Student: The target is a glycosidase from the PVC group of bacteria, possibly just one domain. Its site is a patch of strands and loops mixing aromatic, aliphatic and charged side chains.

Target sequence: MKLDFASLTSLEPALLRRCPENPILTTEDIPYSCKRVYNPAATRLNGRYALVIRVDSHEGEQMLGLALSDDGIHFTVEPEPILRPDASECGHLNDPRITMIDGEYILTYCSDPQEDNLREEGIFLCIARSRDLRHWERIYRSLPDNRNAVVFPEKINGKFARLERPFRRAYRPENGYDIWFSDSPDLEYWGNHHLVLSYLDVAWGSHKIGPAAPPIKTGAGWLTFFHGAFVPEECTADGWKIWPPEGGKVYCAGLMLLDLQKPWLIRARCPFPVLTPRMEYELDPRYRPNVVFPCGIIPEPDGSVKIYYGASDICIAMATAHIDQLVEYCLTHSTDSLKQ

Starting minibinder: MTFEEFYKKYVLDYNDNLQTENFYKHLKRLYDLYEKSPEVRKKYSAEIFLKFVVIAMGRGFKFFNDKYDRGELTKEELAEALKKVFDRVAKLVF

Here is the predicted structure of the unmutated complex.
């Protein structure tokens, strides 16, 4: 099968419904210096919807802001960032994910120098915690061998658990990134490592795959979004855009169910993306077109879910779905002989 | 905390899937190098260094040990792969 705009958009199931008011947050909504806003973590604060948002300033810092809403669509951004980089983080806080366990918010984020300073700083995964989303305690910093991670929304077998996208340098000389599991008694020591999904098994993830928003517990398993990136063979005026110098990389989101007790075991996985960039605000060529990048998820009492995602590295969008339909689709459209 | 106390608490008692003689030997070797590296000791305490290295080296050992257990590697190929994991982790931190 050819991985092009027409094929992947036609294979996307009618499971996620994009919010008609997308993009729900843009730079115009940010009350401080903001060149780009995207990649939102999502949770609840005192019954309200809360997004922890990545903000790239005009001055070159990348920091995290807070936005609150009563309906999960119309957000008001707080007047100042809630977390600014410290000296060890080289000015950059990226790609947050958040969950709450025992009254405490657990935030994962990346410190990424992003340029010519790599040999001095490196890229590392960080964990911070808070009780109010405004006062943060930094508790963990990886070696420069990890980047994206998400903590499960409850302890599994008595331990904190995470999905992560470590650098491959220790075990793979080739390109590509895999999804791994690890757990921890204290959020500081991480062990019990298991490979969850190889990028080699994901046709639309040939450059990388990684965890997206926190998994949702269901009777059928941990319902888990993940991202994948690839370079398409063709870009066209009415499809995916070319973005020099990188040549039009595409980020999509997929779906899988992980075992409740051994979450490194995949019980079912959708072979194709459940969200593919195709809307004007997901294909915007001003920065990084062809991106949908889910970082936040909020389940609702009625069995629906709001999925918050970065679009084109310039704005934030939201889509809704029903958890039962996502689970059913994943169970009925999972095949182990998928073409990549 | 001593190296042996760390290993007992976080590898043996944690019941990590990394409880092998090969993992112990390679971890100990990295720790011995850490003790002889003043610049790394300024950057990380012994406990912090060990916690981070266990993650990086542990994934590599898990990856190749699983291949061996599935019959995808000979014993000699496993040994070479694990040595490469050690060398790569050492390069990341030293």
């Amino acid at each position: 099968m050819k991985l092009d705009f027409a094929s992947l958009t036609s294979l996307e199931p009618a499971l996620l419904r994009r919010c008609p008011e997308n993009p729900i947050l843009t730079t115009e909504d940010i009350p401080y210096s903001c060149k780009r806003v995207y990649n939102p973590a999502a949770t609840r604060l005192n019954g309200r919807y809360a997004l922890v948002i990545r903000v790239d300033s005009h001055e070159g810092e990348q920091m995290l802001g807070l936005a609150l809403s009563d309906d999960g669509i119309h957000f008001t951004v707080e007047p100042e960032p809630i977390l600014r980089p410290d000296a060890s983080e080289c000015g950059h806080l990226n790609d947050p994910r958040i969950t709450m366990i025992d009254g405490e918010y657990i935030l994962t984020y990346c410190s990424d120098p992003q340029e010519d300073n790599l040999r001095e700083e490196g890229i590392f995964l960080c964990i911070a915690r808070s009780r109010d989303l405004r006062h943060w305690e930094r508790i963990y910093r990886s070696l420069p061998d990890n980047r994206n991670a998400v903590v499960f929304p409850e302890k599994i077998n008595g331990k904190f658990a995470r999905l992560e996208r470590p650098f491959r340098r220790a075990y793979r000389p080739e390109n590509g990134y895999d999804i791994w599991f690890s757990d921890s008694p204290d959020l500081e020591y991480w062990g019990n490592h298991h490979l969850v999904l190889s990028y080699l098994d994901v046709a639309w993830g040939s450059h990388k795959i990684g965890p997206a928003a926190p998994p949702i517990k269901t009777g059928a398993g941990w319902l888990t979004f993940f991202h994948g990136a690839f370079v398409p063979e063709e870009c066209t005026a009415d499809g995916w855009k070319i973005w020099p110098p990188e040549g039009g990389k595409v980020y999509c989101a997929g779906l899988m169910l992980l075992d409740l007790q051994k979450p490194w075991l995949i019980r079912a996985r959708c072979p194709f993306p459940v969200l593919t960039p195709r809307m004007e605000y997901e294909l915007d060529p001003r920065y990084r077109p062809n991106v949908v990048f889910p970082c936040g998820i909020i389940p609702e009492p009625d069995g629906s879910v709001k999925i918050y995602y970065g679009a084109s590295d310039i704005c934030i969008a939201m889509a809704t779905a029903h958890i039962d339909q996502l689970v059913e689709y994943c169970l009925t459209h999972s095949t182990d002989s998928l073409k990549q | 905390m001593t190296f042996e106390e760390f290993y007992k608490k976080y590898v043996l008692d944690y019941n990590d899937n990394l409880q092998t003689e090969n993992f112990y030997k390679h971890l100990k070797r990295l720790y011995d190098l850490y003790e002889k590296s003043p610049e790394v000791r300024k950057k990380y305490s012994a406990e912090i260094f060990l916690k981070f290295v266990v993650i990086a080296m542990g994934r590599g050992f898990k990856f190749f040990n699983d291949k061996y257990d599935r019959g995808e590697l000979t014993k000699e190929e496993l040994a070479e792969a694990l040595k490469k994991v050690f060398d790569r982790v050492a390069k990341l931190v030293f």

How do the two meet?

Tutor: Structures and binding outcomes here are all computed, not measured. Helix 1 of the 94-residue binder lies against the target loop around Y189. Helix 4 reaches target L143 and W180, and its R59 forms salt bridges with target D145 and E164. Helix 5 adds contacts with target L143, R169 and A170. Each step mutates the best design so far, the parent.

Student: What happens to binding if we go with N17L and L18F?

Tutor: Predicted binding gets weaker. Binder loop residue N17 hydrogen-bonds to the backbone of target H193, which a leucine side chain cannot do. L18 only grazes H193, and neither replacement makes a lasting contact. Either mutation could be responsible.

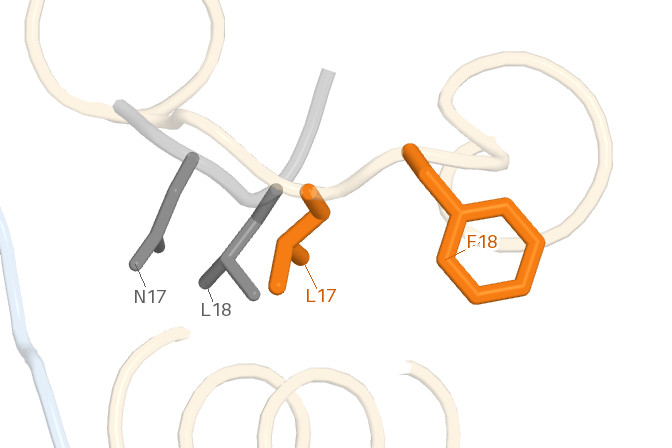
N17L and L18F, with the old binder laid onto the new pose; old side chains are gray, new ones orange, and target residues blue when near enough to draw, as none are here. Dashes in these pictures mark polar contacts in a single prediction; the discussion ignores those that don't recur across predictions.

Student: Tell me whether Y14M with V53Y affects binding.

Tutor: It seems to: modelled binding weakens. On helix 1, Y14 rests against five target residues and hydrogen-bonds to D183 and the backbone of D183 and S184. Methionine keeps only the packing against P185 and Y189, a likely cause. Position 53 on helix 4 stays off the target, though it could act indirectly.

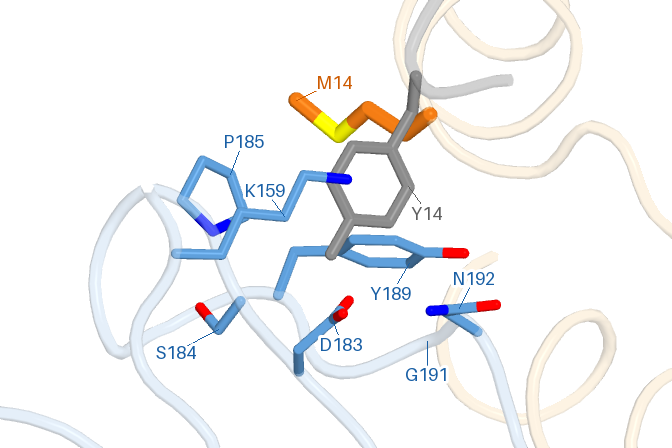
Y14M among target K159, D183, S184, P185 and Y189.

Student: Is binding worse or better with F6D and N17Y?

Tutor: Far worse in the prediction, with no reliable placement of the binder. F6 has no lasting target contact in the parent, so aspartate may disturb the binder's own packing around helix 1. Tyrosine may also fit poorly beside target H193.

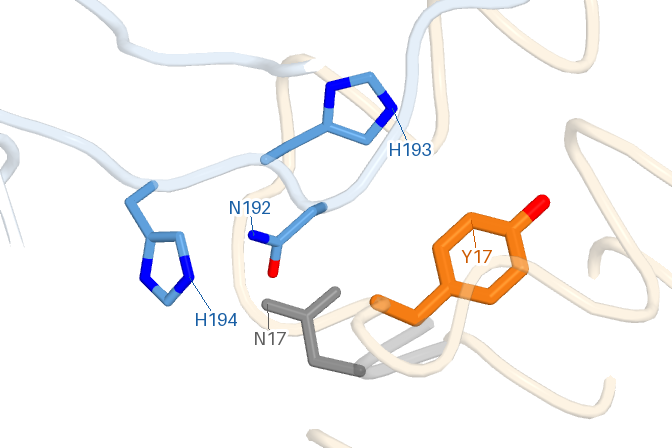
N17Y, laid onto the parent's pose, beside target N192, H193 and H194.

Student: After Y44F and R88L, how well does this binder bind?

Tutor: Probably far less well, and again the predicted pose is uncertain. In the parent, loop residue Y44 skims target L143 and P144, while R88 on helix 5 leans against target R169 and A170. Both mutations remove polar groups, but their effects cannot be separated.

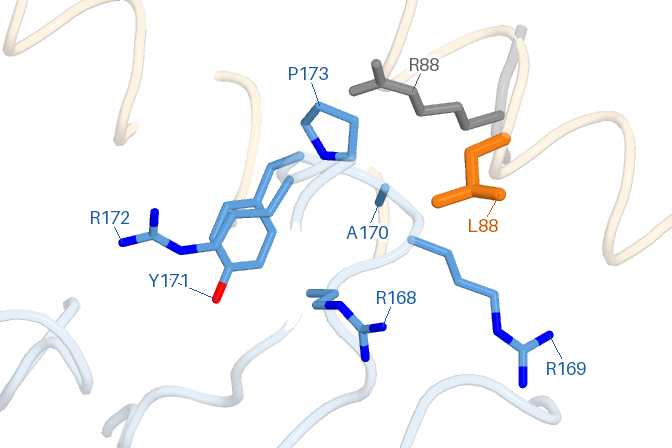
R88L, laid onto the parent's pose, near target R169, A170 and R172.

Student: Is the V93M variant worth pursuing for binding?

Tutor: Not for binding; the prediction is about unchanged. Either side chain on helix 5 touches target L143, so extra length seems to add little. The starting design remains the parent.

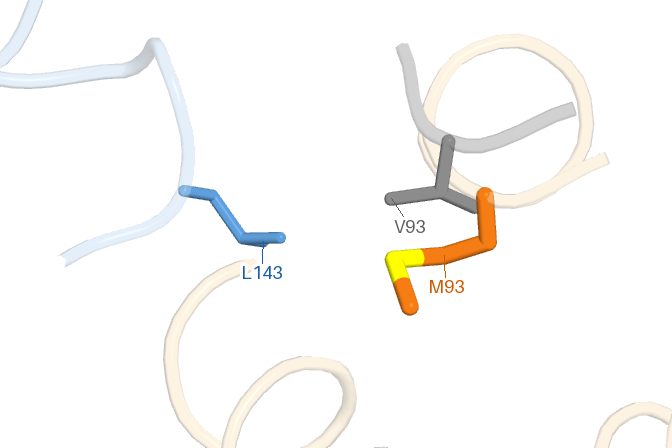
V93M beside target L143.

Student: What happens if we go with I48K?

Tutor: Predicted binding improves, making this the new parent. Neither residue at this helix 4 position steadily touches the target. Elsewhere, binder I55 trades packing against target H193 for a backbone hydrogen bond, and binder L92 gains contact with target P144. The benefit looks indirect, and its cause is unclear.

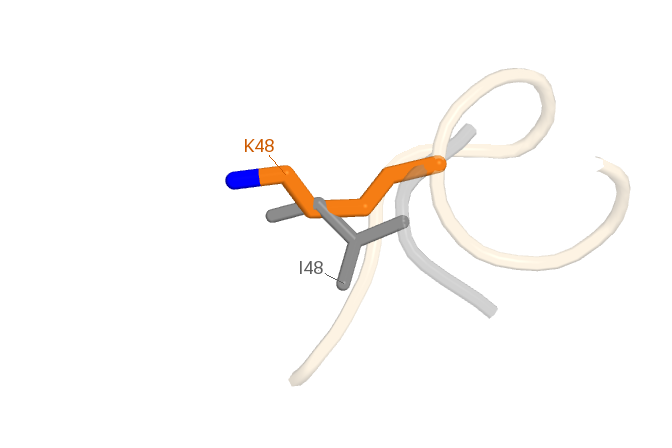
I48K, with no target residue near enough to draw.

Student: Tell me whether Y14F with V93Y affects binding.

Tutor: It seems to: computed binding weakens. F14 keeps the ring's packing and gains a backbone hydrogen bond to target N192, but without the hydroxyl, the bonds to target D183 and S184 disappear. Y93 still meets target L143. That points to the hydroxyl without isolating it.

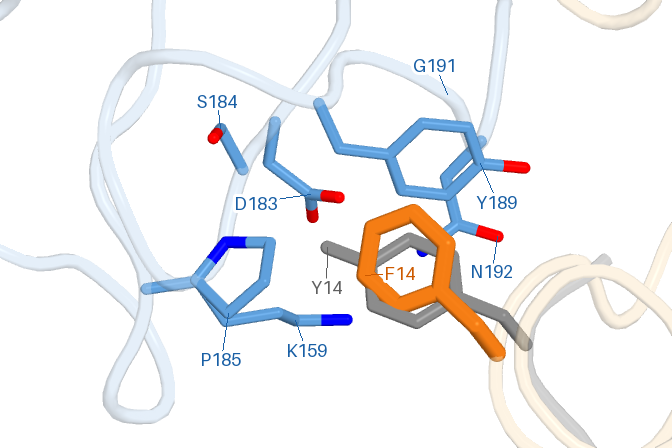
Y14F near target D183, S184, Y189 and N192.

Student: Is binding worse or better with Y14Q alone?

Tutor: Worse, by prediction. Glutamine touches target P185 and makes a backbone hydrogen bond to K159, but loses D183, S184, Y189 and G191. Polarity alone seems insufficient; tyrosine's ring probably both fills the space and positions its hydroxyl.

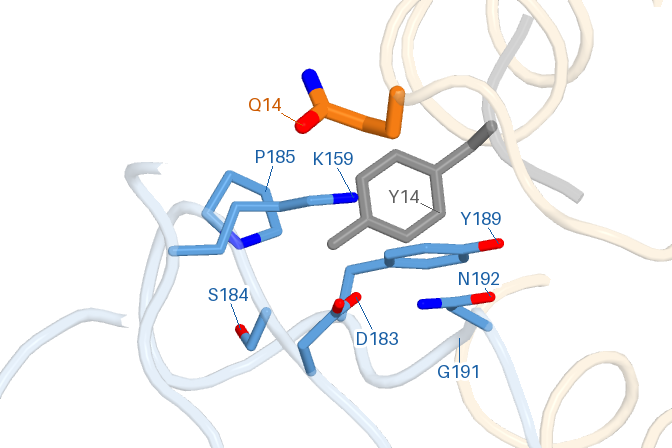
Y14Q near target K159, D183, S184 and P185.

Student: After K51Y and F63V, how well does it bind?

Tutor: Less well, the prediction suggests. Both sit on helix 4. Y51 keeps target Y189, adding L143 and a hydrogen bond to the W190 backbone. However, the smaller V63 loses target R172, and binder I55 loses its W190 packing and H193 hydrogen bond. Those losses may outweigh the gains.

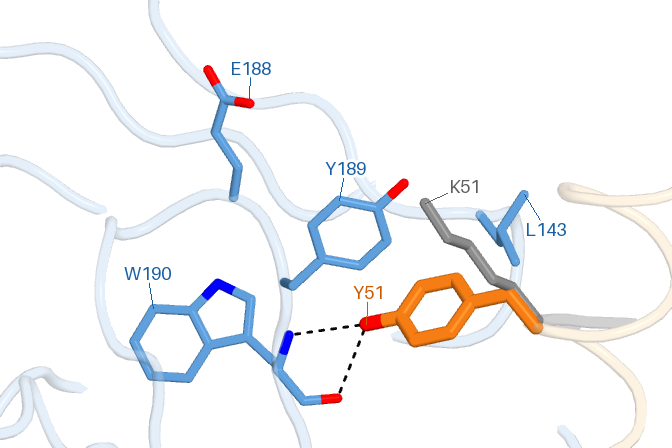
K51Y, with the old binder laid onto the new pose, near target L143, Y189 and W190.

Student: Is F63Y with L92S worth pursuing?

Tutor: No, it is expected to bind worse. Y63 keeps the ring's contacts with target Y171, R172 and W180. On helix 5, small, polar S92 gives up leucine's packing against target L143 and P144, the likelier cause.

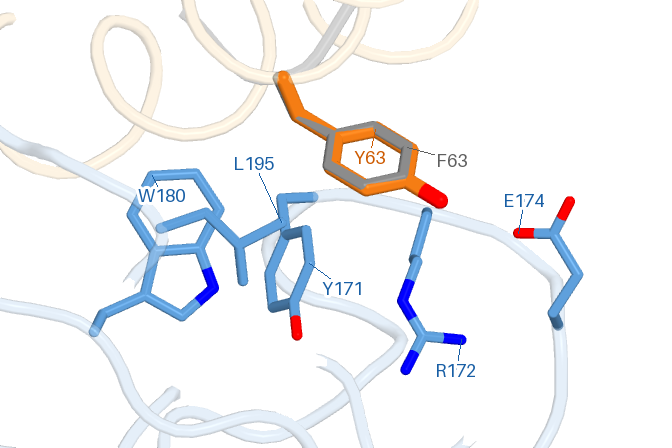
F63Y among target Y171, R172 and W180.

Student: What happens to binding with F64M?

Tutor: Nothing really; the prediction is roughly unchanged. F64 on helix 4 rests against target Y171, while methionine only brushes it, suggesting that this contact contributes little.

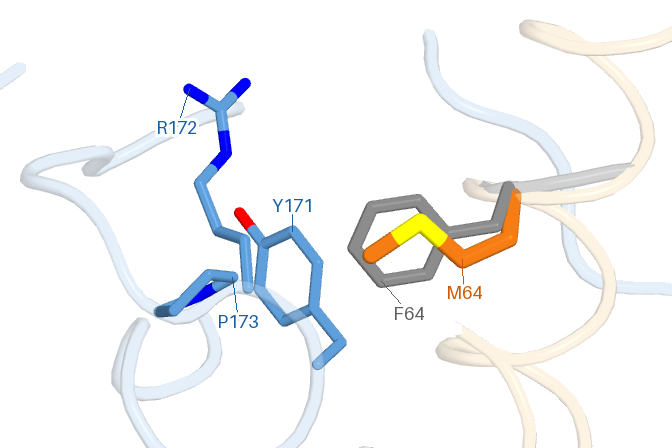
F64M near target Y171, R172 and P173.

Student: Tell me whether N17S with L92E affects binding.

Tutor: It seems to: predicted binding weakens greatly. Binder position 17 only grazes target H193 before and after. E92, however, loses the packing against target L143 and P144 and puts a negative charge near D145. Repulsion plausibly compounds the lost packing, though N17S may contribute.

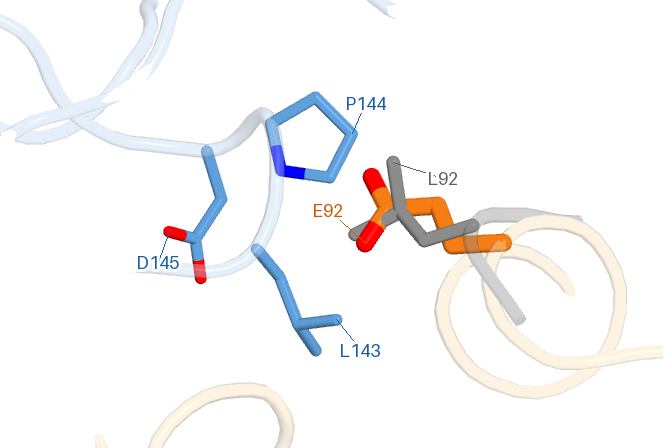
L92E beside target L143, P144 and D145.

Student: Is binding worse or better with Y10M?

Tutor: Worse, as modelled. Both helix 1 residues touch target Y189 and make a backbone hydrogen bond to it. Only binder K62's contact with target H193 disappears, so the contacts don't readily explain this.

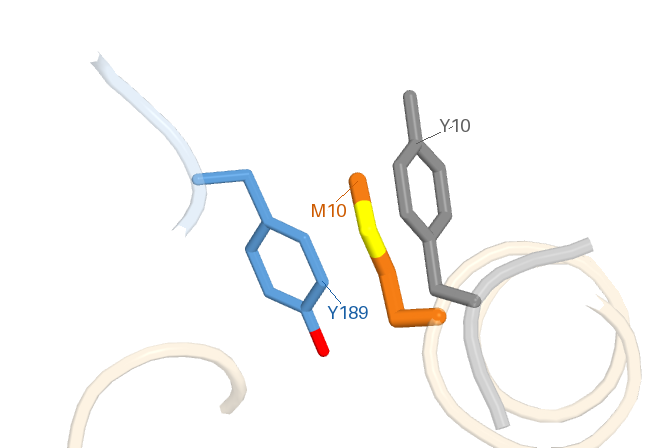
Y10M beside target Y189.

Student: After F52L and K62V, how well does it bind?

Tutor: Probably better, the prediction says, so both join I48K in the parent. On helix 4, L52 keeps target L143 and adds S142, while V62 keeps target W180 but leaves H193 and H194. Binder I55 returns from hydrogen bonding to packing against H193. Smaller nonpolar side chains may sit more comfortably here, but neither mutation earns the credit alone.

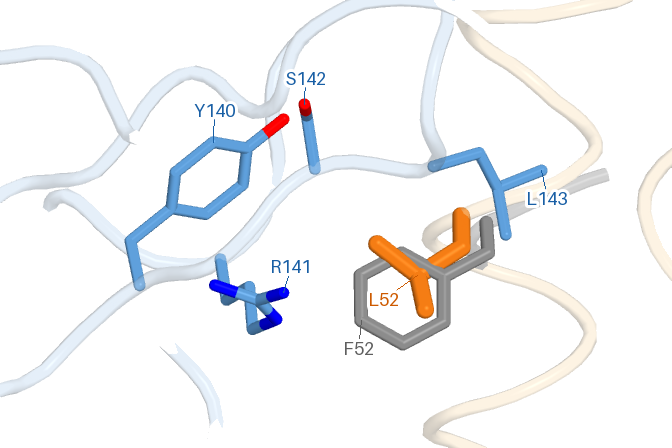
F52L near target R141, S142 and L143.

Student: Is the V54F variant worth pursuing?

Tutor: Not for binding; it is computed to be about the same. Either residue on helix 4 contacts target Y189. Binder F6 and D16 gain contacts with Y189, while binder N15 loses hydrogen bonds to Y189 and N192, perhaps an even trade.

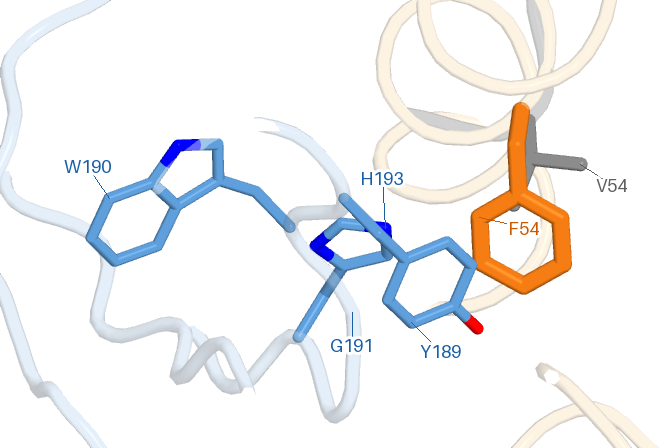
V54F near target Y189, W190 and H193.

Student: What happens if we go with Y44L?

Tutor: Predicted binding hardly changes, so the parent stays. The binder's loop tyrosine only skims target L143, and leucine makes no lasting contact. A new salt bridge between binder K51 and target E188 brings no evident net gain.

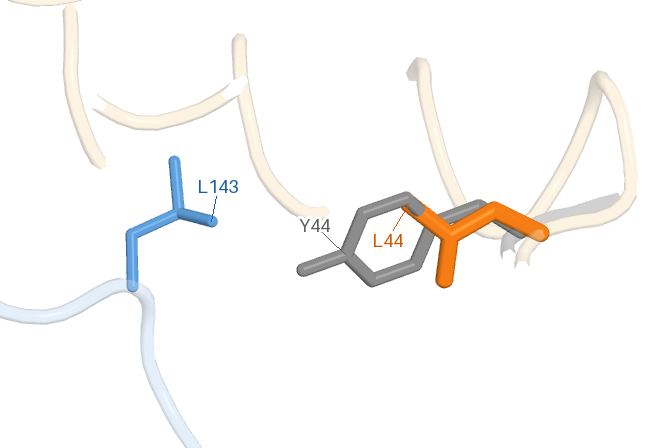
Y44L near target L143.

Student: Which design comes out best overall?

Tutor: The one carrying I48K, F52L and K62V. Its predicted binding is far better than the start's, with a confidently modelled interface.

Its sequence: MTFEEFYKKYVLDYNDNLQTENFYKHLKRLYDLYEKSPEVRKKYSAEKFLKLVVIAMGRGFVFFNDKYDRGELTKEELAEALKKVFDRVAKLVF

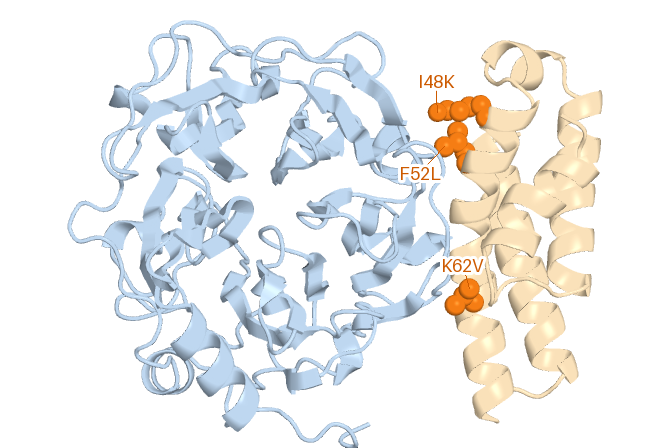
The whole final complex, with the target pale blue, the binder pale orange, and I48K, F52L and K62V as orange spheres.

Student: So what does this target want from a binder?

Tutor: The predictions favor tyrosine at binder position 14, packing against the target loop and hydrogen-bonding to D183 and S184, and tyrosine over methionine at 10, beside target Y189. They favor lysine over isoleucine at 48, and L52 paired with V62, against target L143 and W180. Paired mutations also suggest keeping hydrophobic L92 against target P144 and aromatic F63 by target Y171 and W180. Binder R59 bridges target D145 and E164, though no step tests it.

Binder positions 44, 54, 64 and 93 each tolerate a nonpolar swap without predicted gain. The predictions argue against replacing Y14 and, less certainly, against a polar or acidic residue at 92 or giving up N17, F6 or R88.